Side-chain edits in a nanobody against an Algimonas YHS domain protein

The starting design was a 118-residue nanobody (VHH) modelled against a YHS domain-containing (seleno)protein from Algimonas, with all three CDR loops touching the target. The structures and binding effects described here were computed rather than measured, and may be mistaken.

Target sequence, possibly one domain of the protein: MNNFLKSTVIATAIALGTTSAILTTPAFAIDEVSIAGSTADAPNLAVQGYDVVSYRSGDAPVVGAATYSAQFEGATYRFASQANLDTFNADPARFVPVYGGFCAYGVAKGKKFDADPLAYTVVNDRLYLNLNKKIQKKWLKKRDKYIDQAEGNWADIEHVAIGDL

Starting nanobody: QVQLVESGGGLVQAGGSLRLSCAASRSIFSFVTMGWYRQAPGKQRELVADINGRGKTYYADSVKGRFTIARDNAKNTAYLQMNSLKPEDTAVYYCNAVDEDRGLADLWGQGTQVTVSS

Computed backbone of the complex, before any changes:
């Protein structure tokens, strides 16, 4: 008996849904940055909301807050404090992860994989992320070779969608 | 478990050529790369060449211009054409694949000896 009343809501949602589907060309259609963990309330969120400045502190990185955020190259970065937000804004390119925050091992192999924000390495003041800690260990064993390969690949794949790699 | 079966190694004189093959026991669609490593006695295993599913190749500097890698996804096989061979190319050559379905783990062949005499 109640299924017919839900049909009216579905018909309204179809009109709004087609408008929303038109308005929602995928809200997460950025190819250059890993935005895994983004939501409708936090679109294009980089590094799953981890504070990219906090990776330099010697302690484990920390999750940032929505109240401390910045946009950079189409992605949203969050910070744990006003101080870290100000540090980021002074030199954003220094703090963002290389390869859009995709797995550095994956890019060395010509593919994009979303990374674990806790599988990280800071080398020559650049932040590298890996798929997980097991892949981080593999990557570290031949780190400079994989960086060289990834540098050779990134220009070719930076603007390519994950599904086309 | 996927197996990589290598062939084409052997003894050749300097300046000669060999063609290595590596056949997988099932589809290689999930292989991010296929390629060869080599290991000479007393040395670390080193990447010689690899190729991804889209045909992008990498060559070590020591083999660039002499070696050519190819991948045939329909035959689940990769090939390494080795031309202008030098005695320093003497090593055991290992087929390798990086498997996306296994968390980017390495798969290894048994190894095939390549010996280049002067």
């Amino acid at each position: 008996m109640n299924n017919f009343l839900k049909s009216t809501v579905i018909a309204t949602a179809i009109a709004l849904g087609t408008t929303s589907a038109i308005l929602t060309t995928p809200a997460f259609a950025i190819d250059e940055v890993s935005i895994a963990g983004s939501t409708a309330d936090a679109p294009n969120l980089a590094v799953q909301g981890y504070d990219v400045v906090s990776y330099r502190s010697g302690d484990a990185p920390v999750v940032g807050a929505a109240t401390y955020s910045a946009q950079f190259e189409g992605a949203t970065y969050r910070f744990a404090s006003q101080a870290n937000l100000d540090t980021f804004n002074a030199d954003p390119a220094r703090f963002v992860p290389v390869y859009g925050g995709f797995c550095a091992y994956g890019v060395a192999k010509g593919k994009k994989f979303d990374a674990d924000p806790l599988a990280y390495t800071v080398v020559n003041d650049r932040l590298y992320l890996n798929l997980n800690k097991k892949i981080q260990k593999k990557w570290l064993k031949k780190r400079d070779k994989y960086i060289d390969q990834a540098e050779g690949n990134w220009a070719d794949i930076e603007h390519v969608a994950i599904g086309d790699l | 478990q996927v197996q990589l079966v290598e062939s084409g190694g052997g003894l050749v004189q300097a300046g000669g050529s060999l063609r290595l093959s590596c056949a997988a026991s099932r589809s290689i669609f999930s292989f991010v790369t296929m390629g060869w490593y080599r290991q000479a006695p007393g040395k670390q295993r080193e990447l010689v060449a690899d190729i991804n599913g889209r045909g992008k190749t990498y060559y070590a500097d020591s083999v660039k211009g002499r070696f050519t890698i190819a991948r045939d996804n329909a035959k689940n096989t990769a090939y390494l054409q080795m031309n202008s061979l030098k005695p320093e190319d003497t090593a055991v050559y290992y087929c390798n694949a990086v498997d996306e379905d296994r968390g980017l783990a390495d798969l290894w062949g048994q190894g095939t000896q390549v010996t280049v005499s002067s």

Residues are numbered sequentially along each chain, not by an antibody scheme. In CDR1, V32 lay against target K109 and K111, and T33 against K109. In CDR2, D50 and K56 formed salt bridges with target K109 and D156, R54 reached target D164 and L165, and Y58 rested on target Q149. In CDR3, E100 and D106 paired with target K111 and K138, while L104 sat among target Y105, F113, L131 and I135. Each variant was made from, and compared with, the reference: the best design so far, initially the starting one.

1. Y58->H replaced the CDR2 tyrosine that rested on Q149, in a target helix. The edit was predicted to weaken binding greatly, and no reliable pose emerged. Histidine's smaller, more polar ring may have covered the glutamine less well.

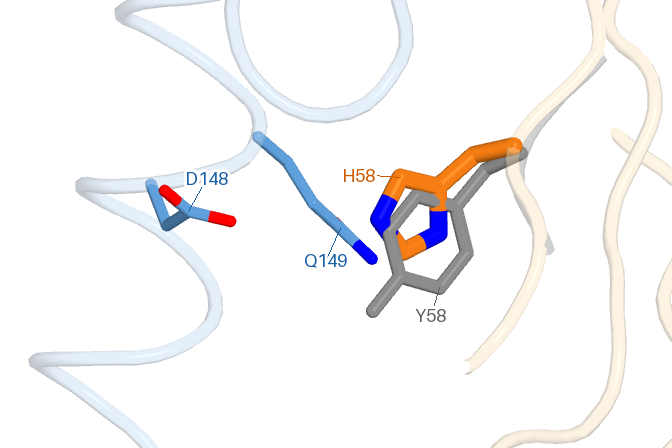
Y58->H overlaid on the reference pose near target D148 and Q149, with the old side chain gray, the new one orange and target residues blue. Each close-up shows one of several predicted models, with close polar atoms joined by dashes; the discussion ignores those that don't recur across predictions.

2. Y58->Q put a flexible amide in place of the same ring over target Q149. This variant was far inferior by the score and could not be placed with confidence. Glutamine can form hydrogen bonds, but it lacks the broad aromatic face that probably supported this contact.

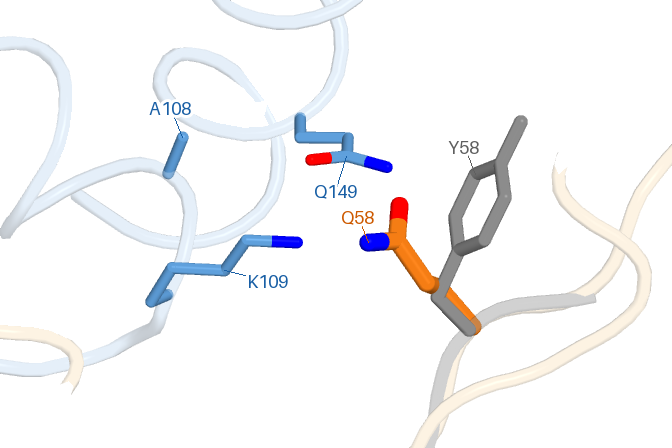
Y58->Q overlaid on the reference pose, with target A108, K109 and Q149.

3. D50->W exchanged the CDR2 aspartate paired with target K109 for a large aromatic residue. The modelled interaction got much weaker, with no dependable pose. Losing the charge that complemented the lysine was a likely cause, and the added bulk may have contributed.

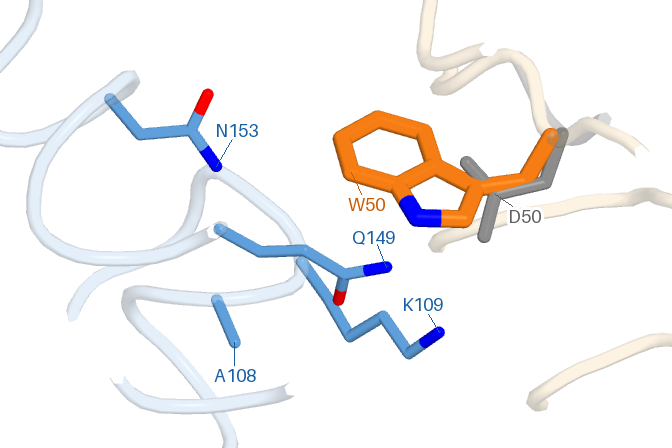
D50->W overlaid on the reference pose, with target A108, K109, Q149 and N153.

4. T33->P changed the CDR1 threonine that lay against target K109. It was predicted to strengthen binding, and the variant became the reference. P33 touched both K109 and K111. Nanobody F31 gained a backbone hydrogen bond to K111 and contact with target L165, and D50 gained a hydrogen bond to target Q149. Meanwhile, V32 left both lysines and R54 lost its bond to the target D164 backbone. Proline restricts the backbone and offers a nonpolar ring to the lysines' hydrocarbon stems, so it may have settled CDR1 into a better fit.

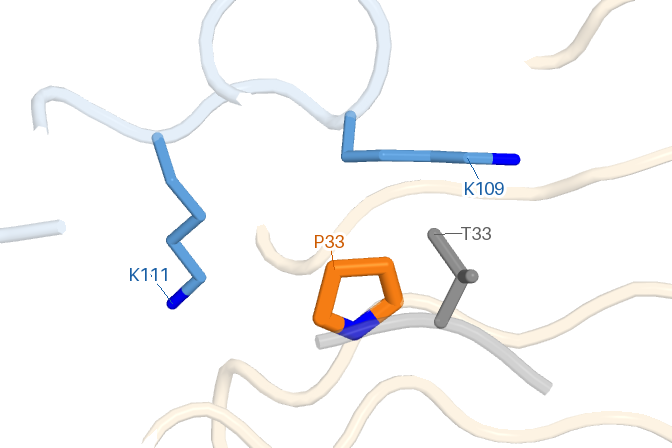
T33->P beside target K109 and K111.

5. K56->R and Y59->F were made together. In the reference, nanobody K56 lay against target G152 and hydrogen-bonded to its backbone, while Y59 had no persistent target contact. The modelled interaction was essentially unchanged, so neither edit was kept. R56 touched G152 and N153 and hydrogen-bonded to N153, and F59 likewise made no lasting contact. Arginine apparently traded one polar contact for another while preserving the charge.

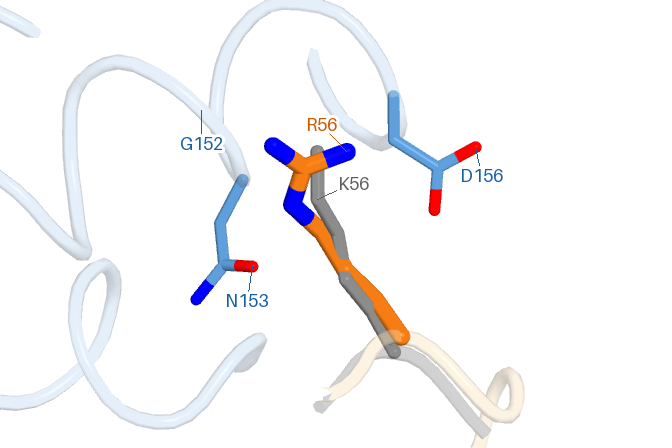
K56->R with target G152, N153 and D156.

6. L104->Y altered the CDR3 leucine that nestled against target Y105, F113 and L131 and made a backbone hydrogen bond to target K138. Binding was predicted to weaken sharply, and the pose became uncertain. This largely hydrophobic patch may have had trouble accommodating a rigid ring with a polar hydroxyl.

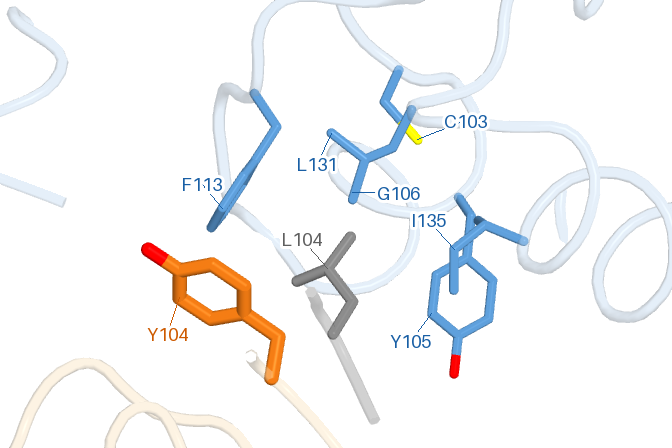
L104->Y overlaid on the reference pose, with target C103, Y105, G106, F113, L131 and I135.

7. K56->R was combined with L104->F, changing both the lysine on target G152 and the leucine in the hydrophobic patch. The variant was inferior by the score. R56 touched G152 and N153 without a hydrogen bond. F104 kept the contacts with target Y105, F113 and L131 and added G106 and K111, but the backbone bond to K138 was gone. Since K56->R had been tolerated in variant 5, phenylalanine was the likelier cause, perhaps because its ring displaced the loop, though neither edit was tested alone.

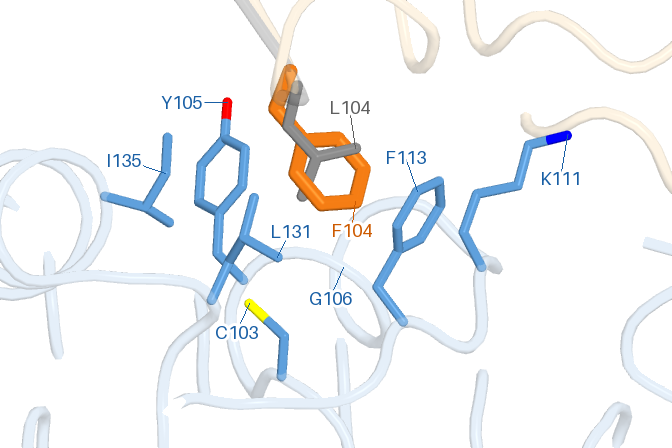
L104->F with target C103, Y105, G106, K111, F113, L131 and I135.

8. F31->R and Y58->F were introduced together. Nanobody F31 had touched target L165 and bonded through its backbone to K111, while Y58 had rested on target Q149 and hydrogen-bonded to the Q149 backbone and to N153. The modelled interaction got stronger, and both edits were carried into the new reference. R31 kept the contacts of F31, reached target D164, and hydrogen-bonded to the backbone of G163 and L165. F58 stayed on Q149 without the tyrosine's hydrogen bonds. Arginine's long, positive side chain plausibly suited the target's acidic C-terminal end, but the gain could not be assigned to either edit alone.

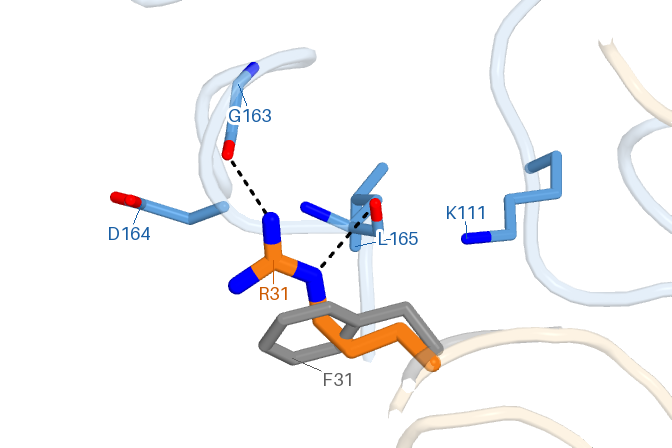
F31->R with target K111, G163, D164 and L165.

9. E100->Q neutralized the CDR3 glutamate that lay against target K111 and F113 and formed a salt bridge with K111. By the score the variant was greatly inferior, and its placement was unreliable. Because glutamine has nearly the same shape, the missing negative charge was the probable reason.

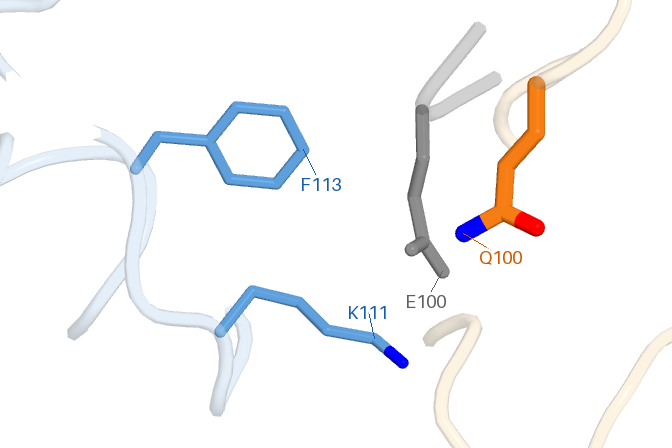
E100->Q overlaid on the reference pose, with target K111 and F113.

10. F58->L substituted a branched aliphatic side chain for the CDR2 ring on target Q149. A large weakening of binding was predicted, with no trustworthy pose. Together with the histidine and glutamine variants, this suggested that the position needed a six-membered aromatic ring and that hydrophobicity alone was not enough.

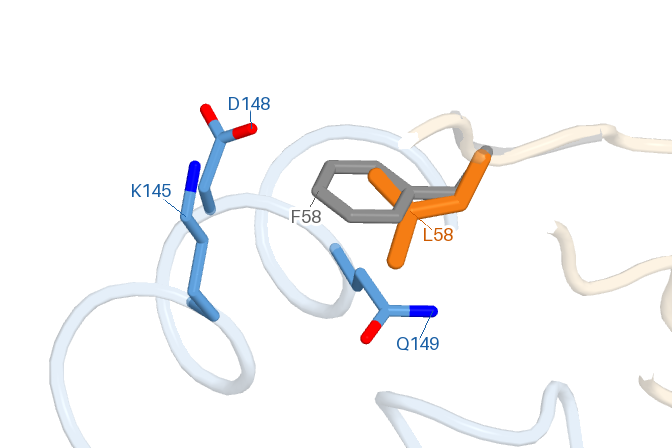
F58->L overlaid on the reference pose, with target K145, D148 and Q149.

11. D50->S shortened the CDR2 residue that held a salt bridge with target K109 and a hydrogen bond to Q149. The modelled interaction became far weaker, and no pose was well defined. Small serine and bulky tryptophan had now fared alike, pointing to the lost carboxylate more than to size.

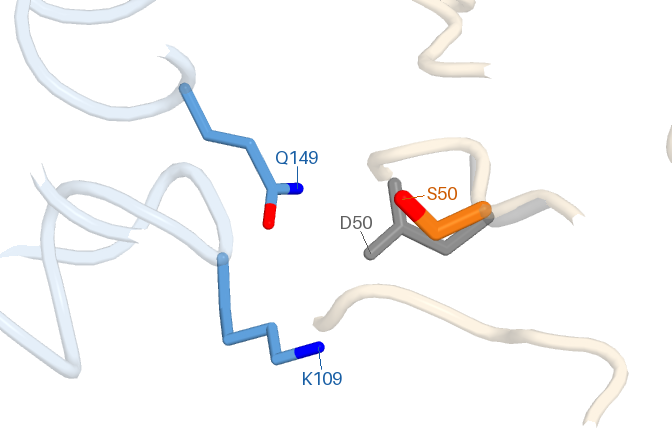
D50->S overlaid on the reference pose, with target K109 and Q149.

12. L104->Y was tried again, now alongside R31 and F58, with the leucine still against target Y105, F113 and L131 and its backbone bonded to K138. The variant was far inferior by the score and again lacked a convincing pose. The edits in CDR1 and CDR2 evidently had not made the patch more receptive to tyrosine.

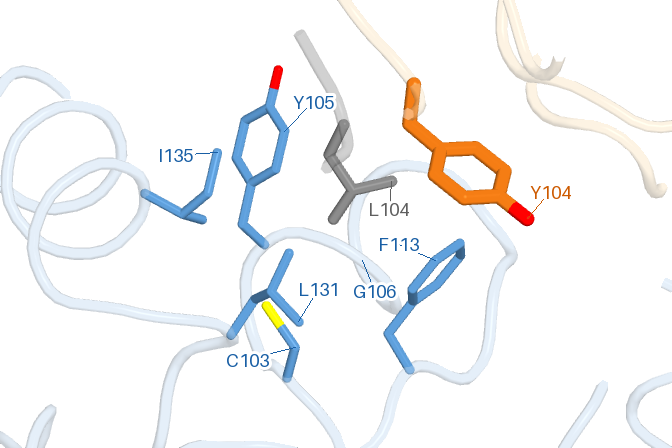
L104->Y overlaid on the later reference pose, with target C103, Y105, G106, F113, L131 and I135.

13. R31->M replaced the CDR1 arginine that contacted target K111, D164 and L165 and hydrogen-bonded to the backbone of G163 and L165. This edit was predicted to weaken binding severely, and the pose was left in doubt. Methionine is long and flexible but lacks arginine's charge and hydrogen-bond donors. That could be only part of the explanation, since nonpolar phenylalanine had supported a pose in earlier references.

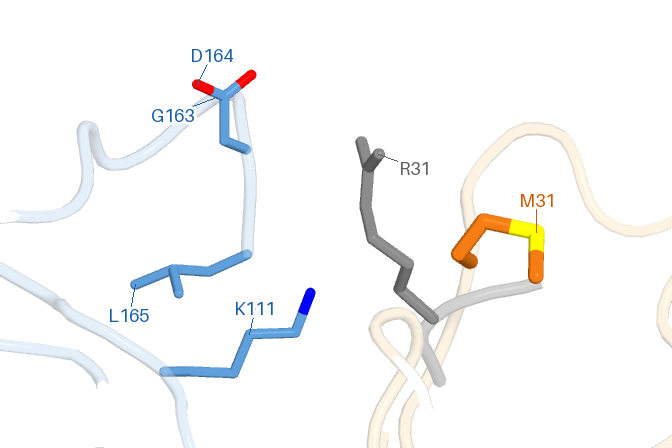
R31->M with target K111, G163, D164 and L165.

14. D106->H changed the CDR3 aspartate that formed a salt bridge with K138, in a target helix. The modelled interaction got much weaker, leaving no credible pose. Histidine offers no negative charge to the lysine, so the edit probably removed an anchor beside the hydrophobic patch.

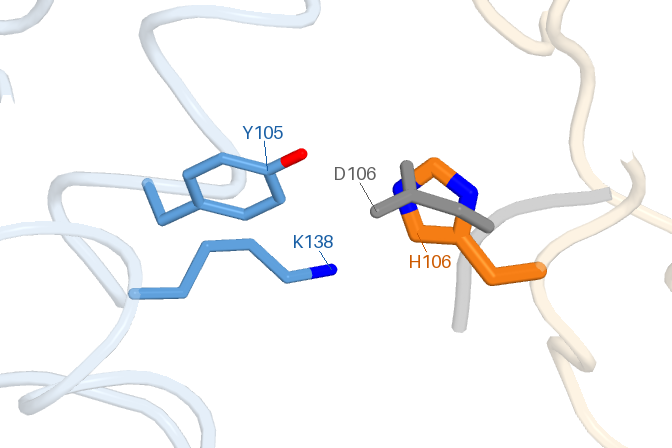
D106->H overlaid on the reference pose, with target Y105 and K138.

15. A105->E added an acid at a CDR3 position that had only grazed target K138. Predicted binding stayed about the same, and the edit was not kept. E105 formed a salt bridge with target K134. If exposed to water, this pair may have gained little beyond the cost of desolvating and ordering both side chains.

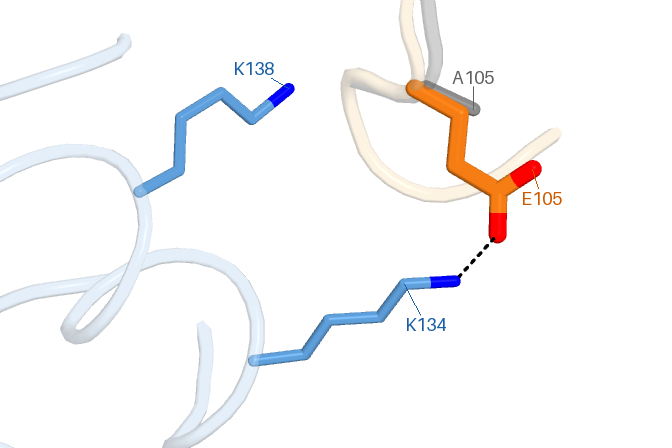
A105->E with target K134 and K138.

The best design overall was variant 8, carrying F31->R, T33->P and Y58->F. It was superior to the start by the score, and its predicted interface was moderately confident.

Final nanobody: QVQLVESGGGLVQAGGSLRLSCAASRSIFSRVPMGWYRQAPGKQRELVADINGRGKTFYADSVKGRFTIARDNAKNTAYLQMNSLKPEDTAVYYCNAVDEDRGLADLWGQGTQVTVSS

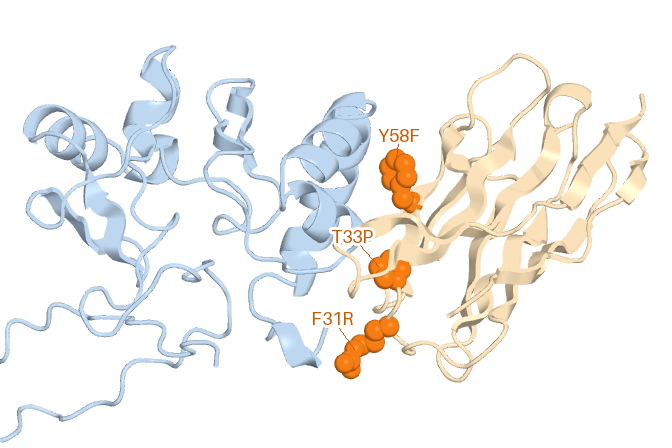
The whole final complex, with the target pale blue, the nanobody pale orange and the side chains that differ from the start as orange spheres.

For this target, the predictions favored acidic side chains opposite three lysines: nanobody D50 facing K109, E100 facing K111 and D106 facing K138. They also favored leucine at nanobody position 104 against target Y105, F113 and L131, and phenylalanine or tyrosine at 58 over target Q149. In CDR1, they preferred proline at 33 beside target K109 and K111, and arginine at 31 reaching the target's C-terminal backbone, although arginine was introduced only together with F58. Nanobody positions 56, 59 and 105 appeared more tolerant, and an extra salt bridge did not by itself improve predicted binding. The changes to avoid, by these predictions, were removal of any of the three acids, aromatic rings at 104 (especially tyrosine), smaller or nonaromatic residues at 58, and methionine at 31.